# Interface substitutions in an antibody Fv against acyl carrier protein

Target, acyl carrier protein from Bacillota: MTEEVILEKIIALIKKQRSRIDFDITEKTALKDDLGVDSIELVEFVINIEDEFGIDIPDEDVDGMVSMGDMLNYLVKRLNQS

Starting Fv, with VH and VL each numbered sequentially: VH: QVQLQESGPGLVKPSETLSLTCTVSGFSLTGHNGHWVRQAPGKGLEWLGVISTNGRTSYNTPFTSRLTISVDTSKNQFSLKLSSVTAADTAVYYCARNLARALAHWGQGTLVTVSS VL: EIVLTQSPDFQSVTPKEKVTITCRASQSVGKLLHWYQQKPDQSPKLLIKHASTLESGIPSRFSGSGSGTDFTLTINSLEAEDAATYYCQQYYGYSYTFGQGTKLEIK

A model of the two together, with the target as the first chain:
């Protein structure tokens, strides 16, 4: 699965969870500050990611995710290990 | 097949340290969290704490002064030590792991009795 | 610290009836609430995760609903094998809390 396909899926999941996004989502987009998700919503979003990609993301790995790029890089690494 | 199995002494004297080990198979502990949960006879479930493979822990507030959870990834084991036990610590002790933030896999449990 | 309060503590139930168990959180947990079944002398078994998602292998007569502070587990045609104690549980930020449990017995 390519990085571009992974990014498209992440963006689709965010738009599904948050019904209105009025700006372009990029790798630099901050998960909390720019998208406005609180800590509970972030964990709910991570659960949607886990379901989409069939992986389990430990809380300690989530703690290190600040931006879309952090999440993308994490997923690229995790999905290419198989 | 994911399996967790508790082991350790079934009888512990008051004021001593309760020590248990959870041995896991069917998955690597690396990247996963291990939990301890207990249940006193006839009572509800009580979460004790969690450890990640990098050693990060979180303990239920009443136990912070007495509880130590540790992990040995090379042995696929995590362990519990509860110091200064009393009869109130008599319980079935379960180890468990979370998947998608829920406790999806549980050991069979081991009864530990605190008695002179 | 989040406290989960279940209702009722105990219920005597008749097979084929609809059974509802509630769980109230002392503060919002979003959808981060899970339900477990425990039969005597057995380990707890995960039934429902994230308020409403049925765990693989669990009969479809079980369902869950709610978000925020108020949650419901429903059994939509009780079977005799459903006699057990049921627990709600939340997990957020390395903190786990269980409700006190609801025991169902067959009349």
């Amino acid at each position: 699965m390519t990085e571009e396909v992974i990014l498209e899926k992440i963006i689709a999941l965010i738009k599904k969870q948050r019904s209105r996004i009025d700006f372009d989502i990029t790798e630099k987009t901050a998960l909390k500050d720019d998208l406005g998700v609180d800590s509970i919503e972030l964990v709910e979003f991570v659960i949607n990611i886990e379901d989409e990609f069939g992986i389990d993301i430990p809380d300690e790995d989530v703690d290190g995710m600040v931006s879309m790029g952090d999440m993308l890089n994490y997923l690229v690494k995790r999905l290419n290990q198989s | 097949q994911v399996q967790l199995q508790e082991s350790g002494p079934g009888l512990v004297k008051p004021s001593e340290t309760l020590s248990l080990t959870c041995t896991v198979s069917g998955f690597s502990l690396t990247g996963h969290n291990g939990h301890w949960v207990r249940q006193a006879p006839g009572k509800g479930l009580e979460w004790l704490g969690v450890i990640s493979t990098n050693g990060r822990t979180s303990y239920n507030t009443p136990f912070t002064s007495r509880l130590t959870i540790s992990v040995d990834t090379s042995k696929n084991q995590f362990s519990l030590k509860l110091s200064s036990v009393t009869a109130a610590d008599t319980a079935v002790y379960y180890c468990a792991r979370n998947l998608a933030r829920a406790l999806a896999h549980w050991g069979q449990g081991t009864l530990v009795t605190v008695s002179s | 610290e989040i406290v989960l309060t279940q209702s009722p503590d105990f219920q005597s139930v008749t097979p084929k009836e609809k059974v509802t168990i509630t769980c109230r959180a002392s503060q919002s947990v979003g959808k981060l609430l899970h339900w477990y079944q425990q039969k005597p002398d057995q380990s707890p078994k995960l039934l429902i995760k994230h308020a409403s998602t049925l765990e693989s292998g669990i009969p479809s007569r079980f369902s869950g609903s709610g978000s925020g502070t108020d949650f419901t587990l429903t059994i939509n045609s009780l079977e005799a094998e459903d006699a057990a104690t049921y627990y709600c549980q939340q997990y957020y930020g390395y903190s786990y809390t269980f409700g006190q449990g609801t025991k169902l017995e067959i009349k």

All structures and binding effects described here are predicted by computation, not measured.

## The VL loops and CDR-H3

Step 1 makes VL G30T in CDR-L1, which is inferior by the score to the starting design, the first baseline. The glycine only grazes target I40 and E44, and the variant cannot be placed reliably on the target. A branched side chain may crowd this spot or restrict the loop.

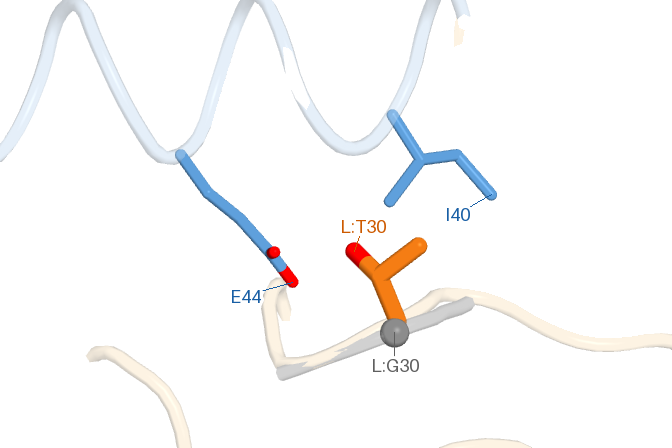
VL G30T, overlaid on the baseline pose near target I40 and E44, with the old residue gray, the new one orange and target residues blue. The close-ups each come from a single predicted structure, whose polar contacts are dashed; only those that persist from model to model count as bonds in the text.

In step 2, VL Y91R in CDR-L3 is inferior by the score. The tyrosine both hydrogen-bonds to target D59 and lies against it. Arginine could in principle pair with that acid, yet no dependable complex is predicted, suggesting that charge cannot replace the ring's fit.

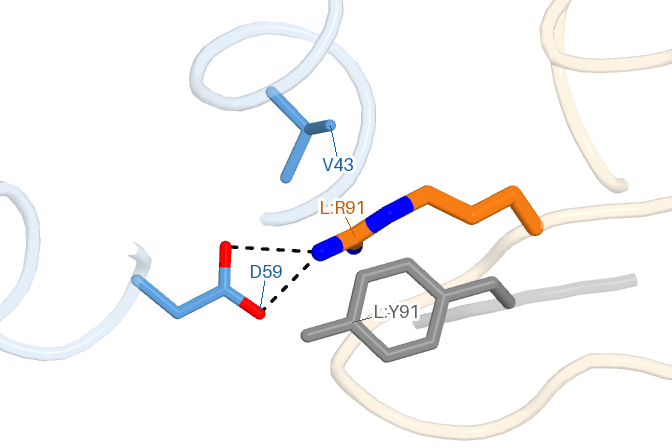
VL Y91R beside target V43 and D59.

Step 3, VL L32Y in CDR-L1, also scores as inferior. The leucine rests on V43 and E44 of a target helix, and with tyrosine the binding mode becomes uncertain. The larger ring may not fit against the helix.

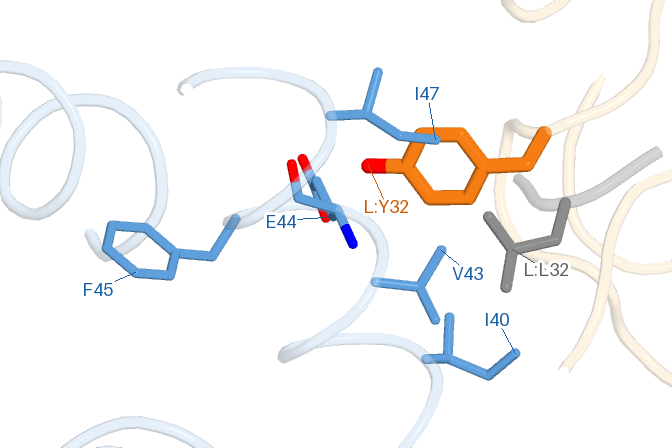
VL L32Y with target I40, V43, E44 and I47.

Step 4 introduces VH R101H in CDR-H3 and is inferior by the score. The arginine forms salt bridges with target E50 and D59, hydrogen-bonds to the I57 backbone and leans on I47. Histidine, shorter and mostly neutral, probably cannot span these partners, and the variant has no reliable pose.

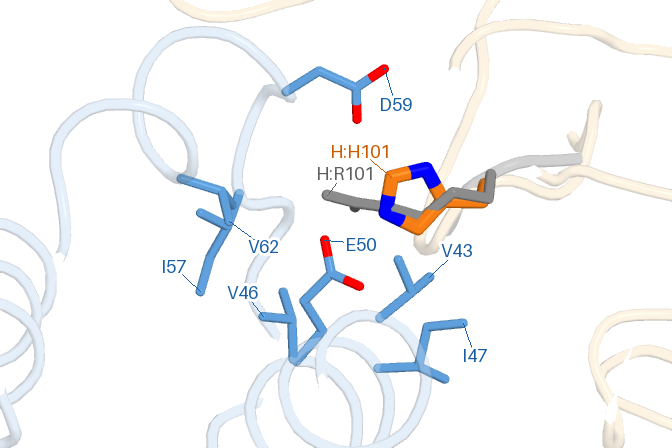
VH R101H among target I47, E50, I57 and D59.

The substitution in step 5, VL Y94T in CDR-L3, is inferior by the score. The tyrosine contacts target D59 and hydrogen-bonds to the E60 backbone, which threonine is probably too short to reach. The variant's placement is unresolved, and the starting design remains the baseline.

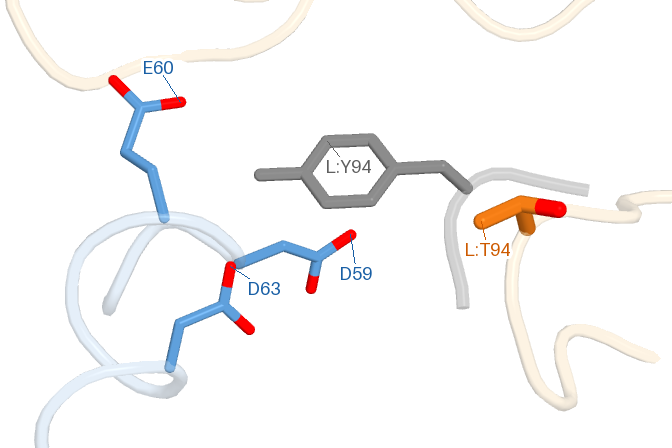
VL Y94T near target D59, E60 and D63.

## CDR-H1 and CDR-L3

Step 6 makes VH G31L in CDR-H1, which is far superior by the score and becomes the baseline. The glycine has no persistent target contact, whereas the leucine forms a backbone-to-backbone hydrogen bond with target D56. Nearby, the VH T30 backbone gains a bond to target R78, VH N33 settles against target D56, and VH H32 trades its bond to target D56 for one to the G54 backbone. Leucine is less flexible than glycine and may hold CDR-H1 in a shape that matches the target loop.

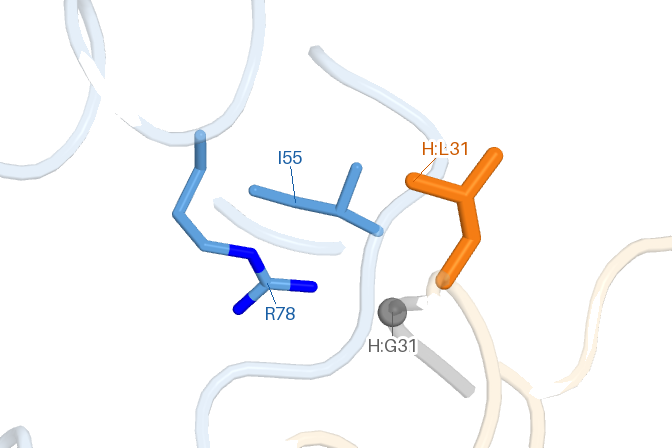
VH G31L near target I55 and R78, with the earlier binder overlaid on the new pose.

Step 7 combines VH N33Y in CDR-H1 with VL Y92L and Y96V in CDR-L3. The result is superior by the score, and all three are carried forward. VH Y33 keeps the asparagine's backbone bond and packing with target D56, and adds contact with P58 and a hydrogen bond to the I57 backbone. VL L92 touches target I40 more lightly than the tyrosine does, and neither residue at VL 96 makes steady contact.

Elsewhere, VH N54 and R56 engage target E60 and VH L99 meets target G54, while VH H32, S52 and T53 lose contacts with target D56 or P58. An aromatic ring against proline is a plausible source of the gain, but this step does not separate the substitutions.

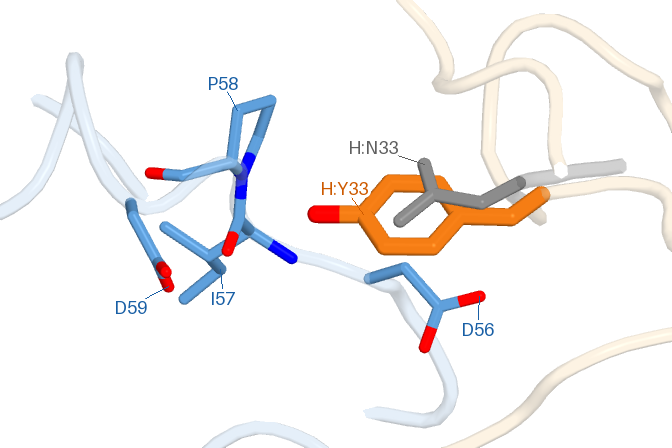
VH N33Y beside target D56, I57, P58 and D59.

In step 8, VH Y33S is inferior by the score and is not kept. Serine retains the backbone bond to target D56 and adds a side-chain bond to it, but loses P58 and the I57 backbone. Although VH S52 picks up target P58, VH L99 and A100 lose contacts along target G54 to D56. The tyrosine thus appears to support both its own contacts and those of CDR-H3.

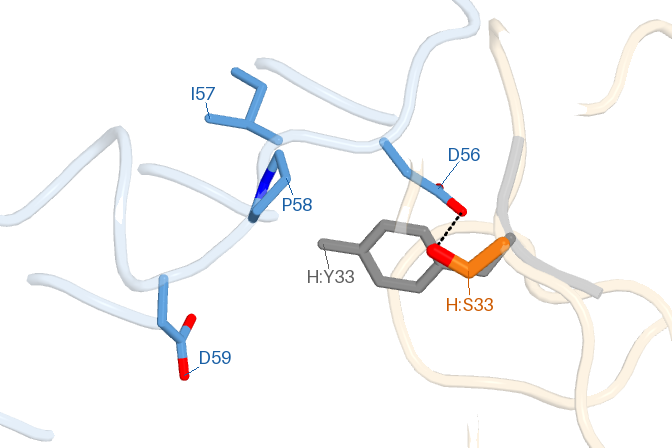
VH Y33S beside target D56, I57, P58 and D59.

Step 9 applies VL Y94T to the current baseline, where it is superior by the score and is retained. Here the tyrosine only rests against target D59, without the E60 backbone bond it has in step 5, which may make it cheaper to remove. Threonine makes no lasting contact, so the contacts do not explain the gain itself.

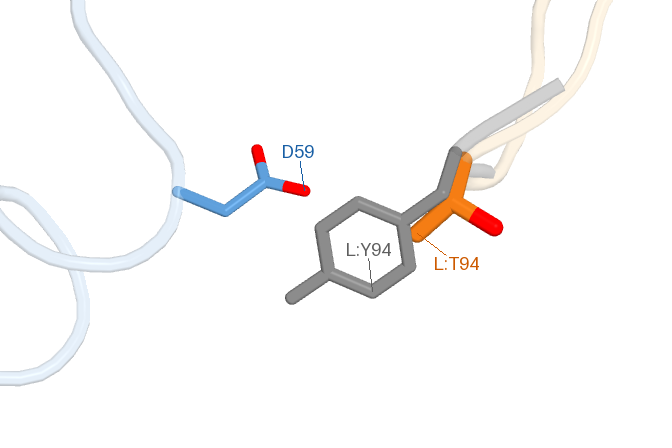
VL Y94T near target D59.

## Around target G54 and I55

Step 10 joins VH L31W with VL K49Y in the framework and VL H50L in CDR-L2. By the score, it is far inferior to the baseline. Tryptophan preserves the contacts with target I55 and the D56 backbone, and touches L79 instead of S82. VL L50 still meets target I47, but VL Y49 replaces a salt bridge to target D51 with simple packing.

VL L32 gains contact with target E44, while VH L99 loses target I55 and VH A100 loses target I47 and E50. The missing charge pair and looser CDR-H3 may both matter, though no single substitution can be blamed.

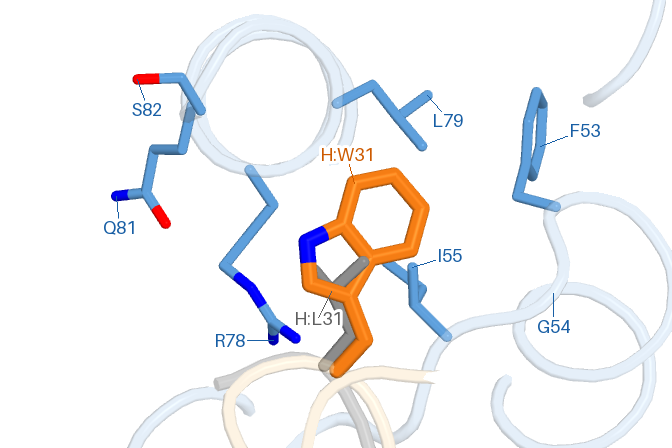
VH L31W with target I55, R78, L79 and S82.

Step 11 makes VH H32Y in CDR-H1, VH L99H in CDR-H3 and VL L92Y, a set that scores as far inferior. VH Y32 keeps the bond to the target G54 backbone and adds packing there. VH H99 contacts target G54 but, unlike leucine, not I55, and VL Y92 only brushes target I40, on which the baseline leucine now rests. VH A100 also loses target E50, and VL L32 loses target V43. Poorer hydrophobic packing is a likely shared cost.

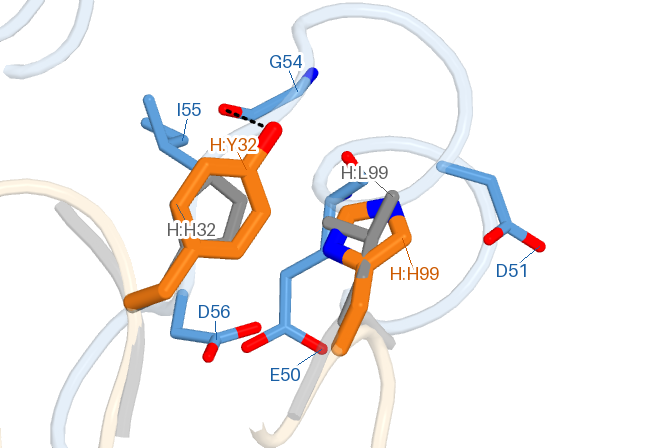
VH L99H and H32Y near target E50, G54, I55 and D56.

In step 12, VH H32R alone is far inferior by the score. Arginine gives up the hydrogen bond to the target G54 backbone, lies on G54 and I55, and forms a salt bridge with D56. VH T53 and VL L32 gain contacts, but VH L99 loses target G54 and I55, and VH A100 loses target I47. The long side chain seems to displace CDR-H3, at a cost the salt bridge does not repay.

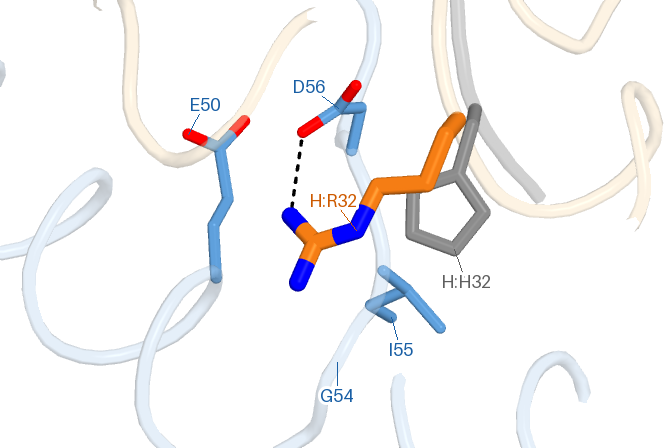
VH H32R with target E50, G54, I55 and D56.

## CDR-H3 and its neighboring loops

Step 13 combines VH R101T with VL K31Y in CDR-L1 and VL H50I, and is far inferior by the score. In the baseline, still that of step 9, VH R101 lies across target V43 and I47 and pairs with D59. VL K31 holds target E44 through packing and a backbone bond, and VL H50 touches target I47. The variant yields no trustworthy pose. Loss of the arginine is a plausible cause, but is not isolated here.

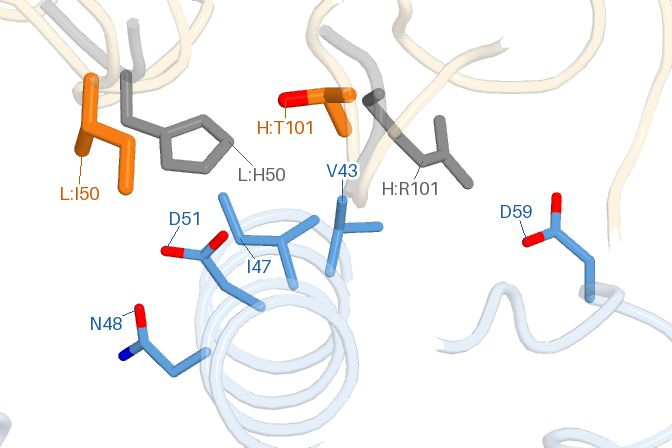
VH R101T and VL H50I, overlaid on the baseline pose near target V43, I47, D51 and D59.

Step 14 makes VH T30E, Y33M and L99Y, which together score as far inferior. VH E30, in CDR-H1, keeps the backbone bond to target R78 but brings negative charge toward an acidic protein. VH M33 holds target D56 while losing P58 and the I57 backbone. VH Y99 stays on target G54 but leaves I55 to touch D51 and bond to its backbone.

VH H32 and VL L32 gain packing, whereas VH A100 and VL K31 lose some. The losses at VH 33 and 99 echo steps 8 and 11, although their separate costs are unknown.

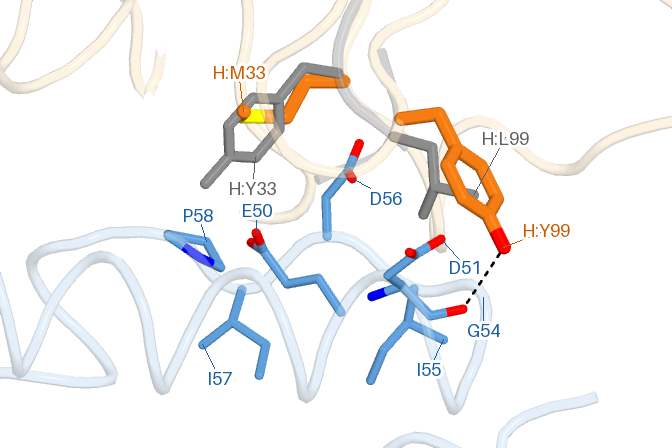
VH L99Y and Y33M with target D51, G54, I55, D56, I57 and P58.

Step 15, VH R101F, is far inferior by the score. Phenylalanine might cover target V43 and I47 but cannot form the salt bridge with D59, and no credible complex emerges. Together with the histidine and threonine variants, this suggests that the position needs both reach and positive charge.

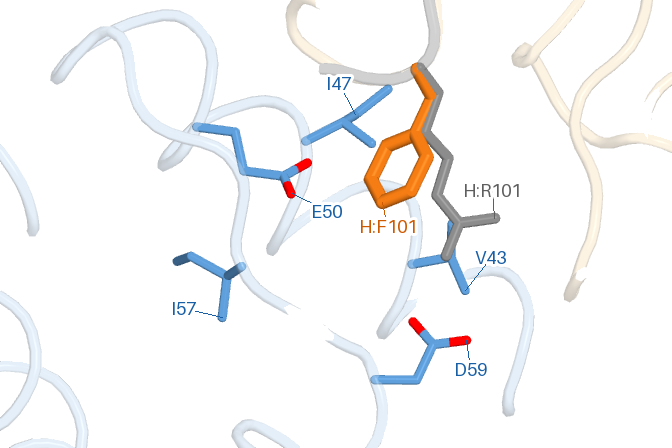
VH R101F, overlaid on the baseline pose near target V43, I47, E50 and D59.

## The whole interface

The best design is that of step 9, carrying VH G31L and N33Y with VL Y92L, Y94T and Y96V. It is far superior to the start by the score, and its interface is predicted with confidence.

Final sequence: VH: QVQLQESGPGLVKPSETLSLTCTVSGFSLTLHYGHWVRQAPGKGLEWLGVISTNGRTSYNTPFTSRLTISVDTSKNQFSLKLSSVTAADTAVYYCARNLARALAHWGQGTLVTVSS VL: EIVLTQSPDFQSVTPKEKVTITCRASQSVGKLLHWYQQKPDQSPKLLIKHASTLESGIPSRFSGSGSGTDFTLTINSLEAEDAATYYCQQYLGTSVTFGQGTKLEIK

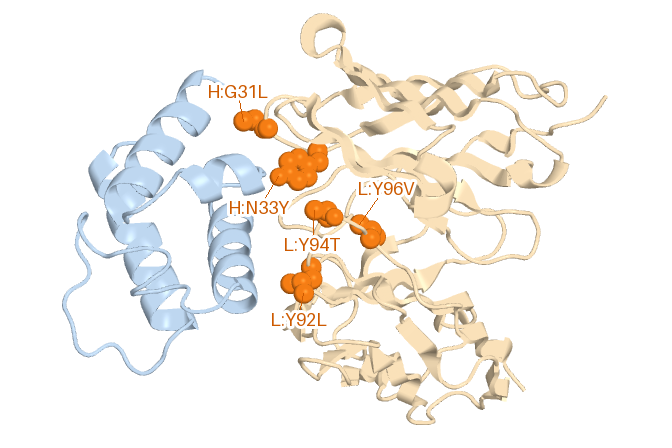
The final complex, with the target pale blue, the binder pale orange and side chains that differ from the start as orange spheres.

The predictions favor a binder that follows the backbone of the target loop from G54 to P58. This calls for leucine rather than glycine at VH 31, histidine at VH 32, tyrosine at VH 33, and leucine at VH 99 against target I55. On the adjacent helix, they favor modest nonpolar side chains, with VH A100, VL L32 and VL L92 covering target I40, V43 and I47. Among the target's acids, D59 is best served by VH R101 and VL Y91, while VL K49 pairs with target D51 and VH R56 with target E60.

The predictions disfavor replacing VH R101, placing a bulky ring at VL 32, and adding arginine at VH 32 or VL 91 despite the acidic surface. Threonine at VL 94 is favored only in the later background, where tyrosine no longer bonds to the target backbone.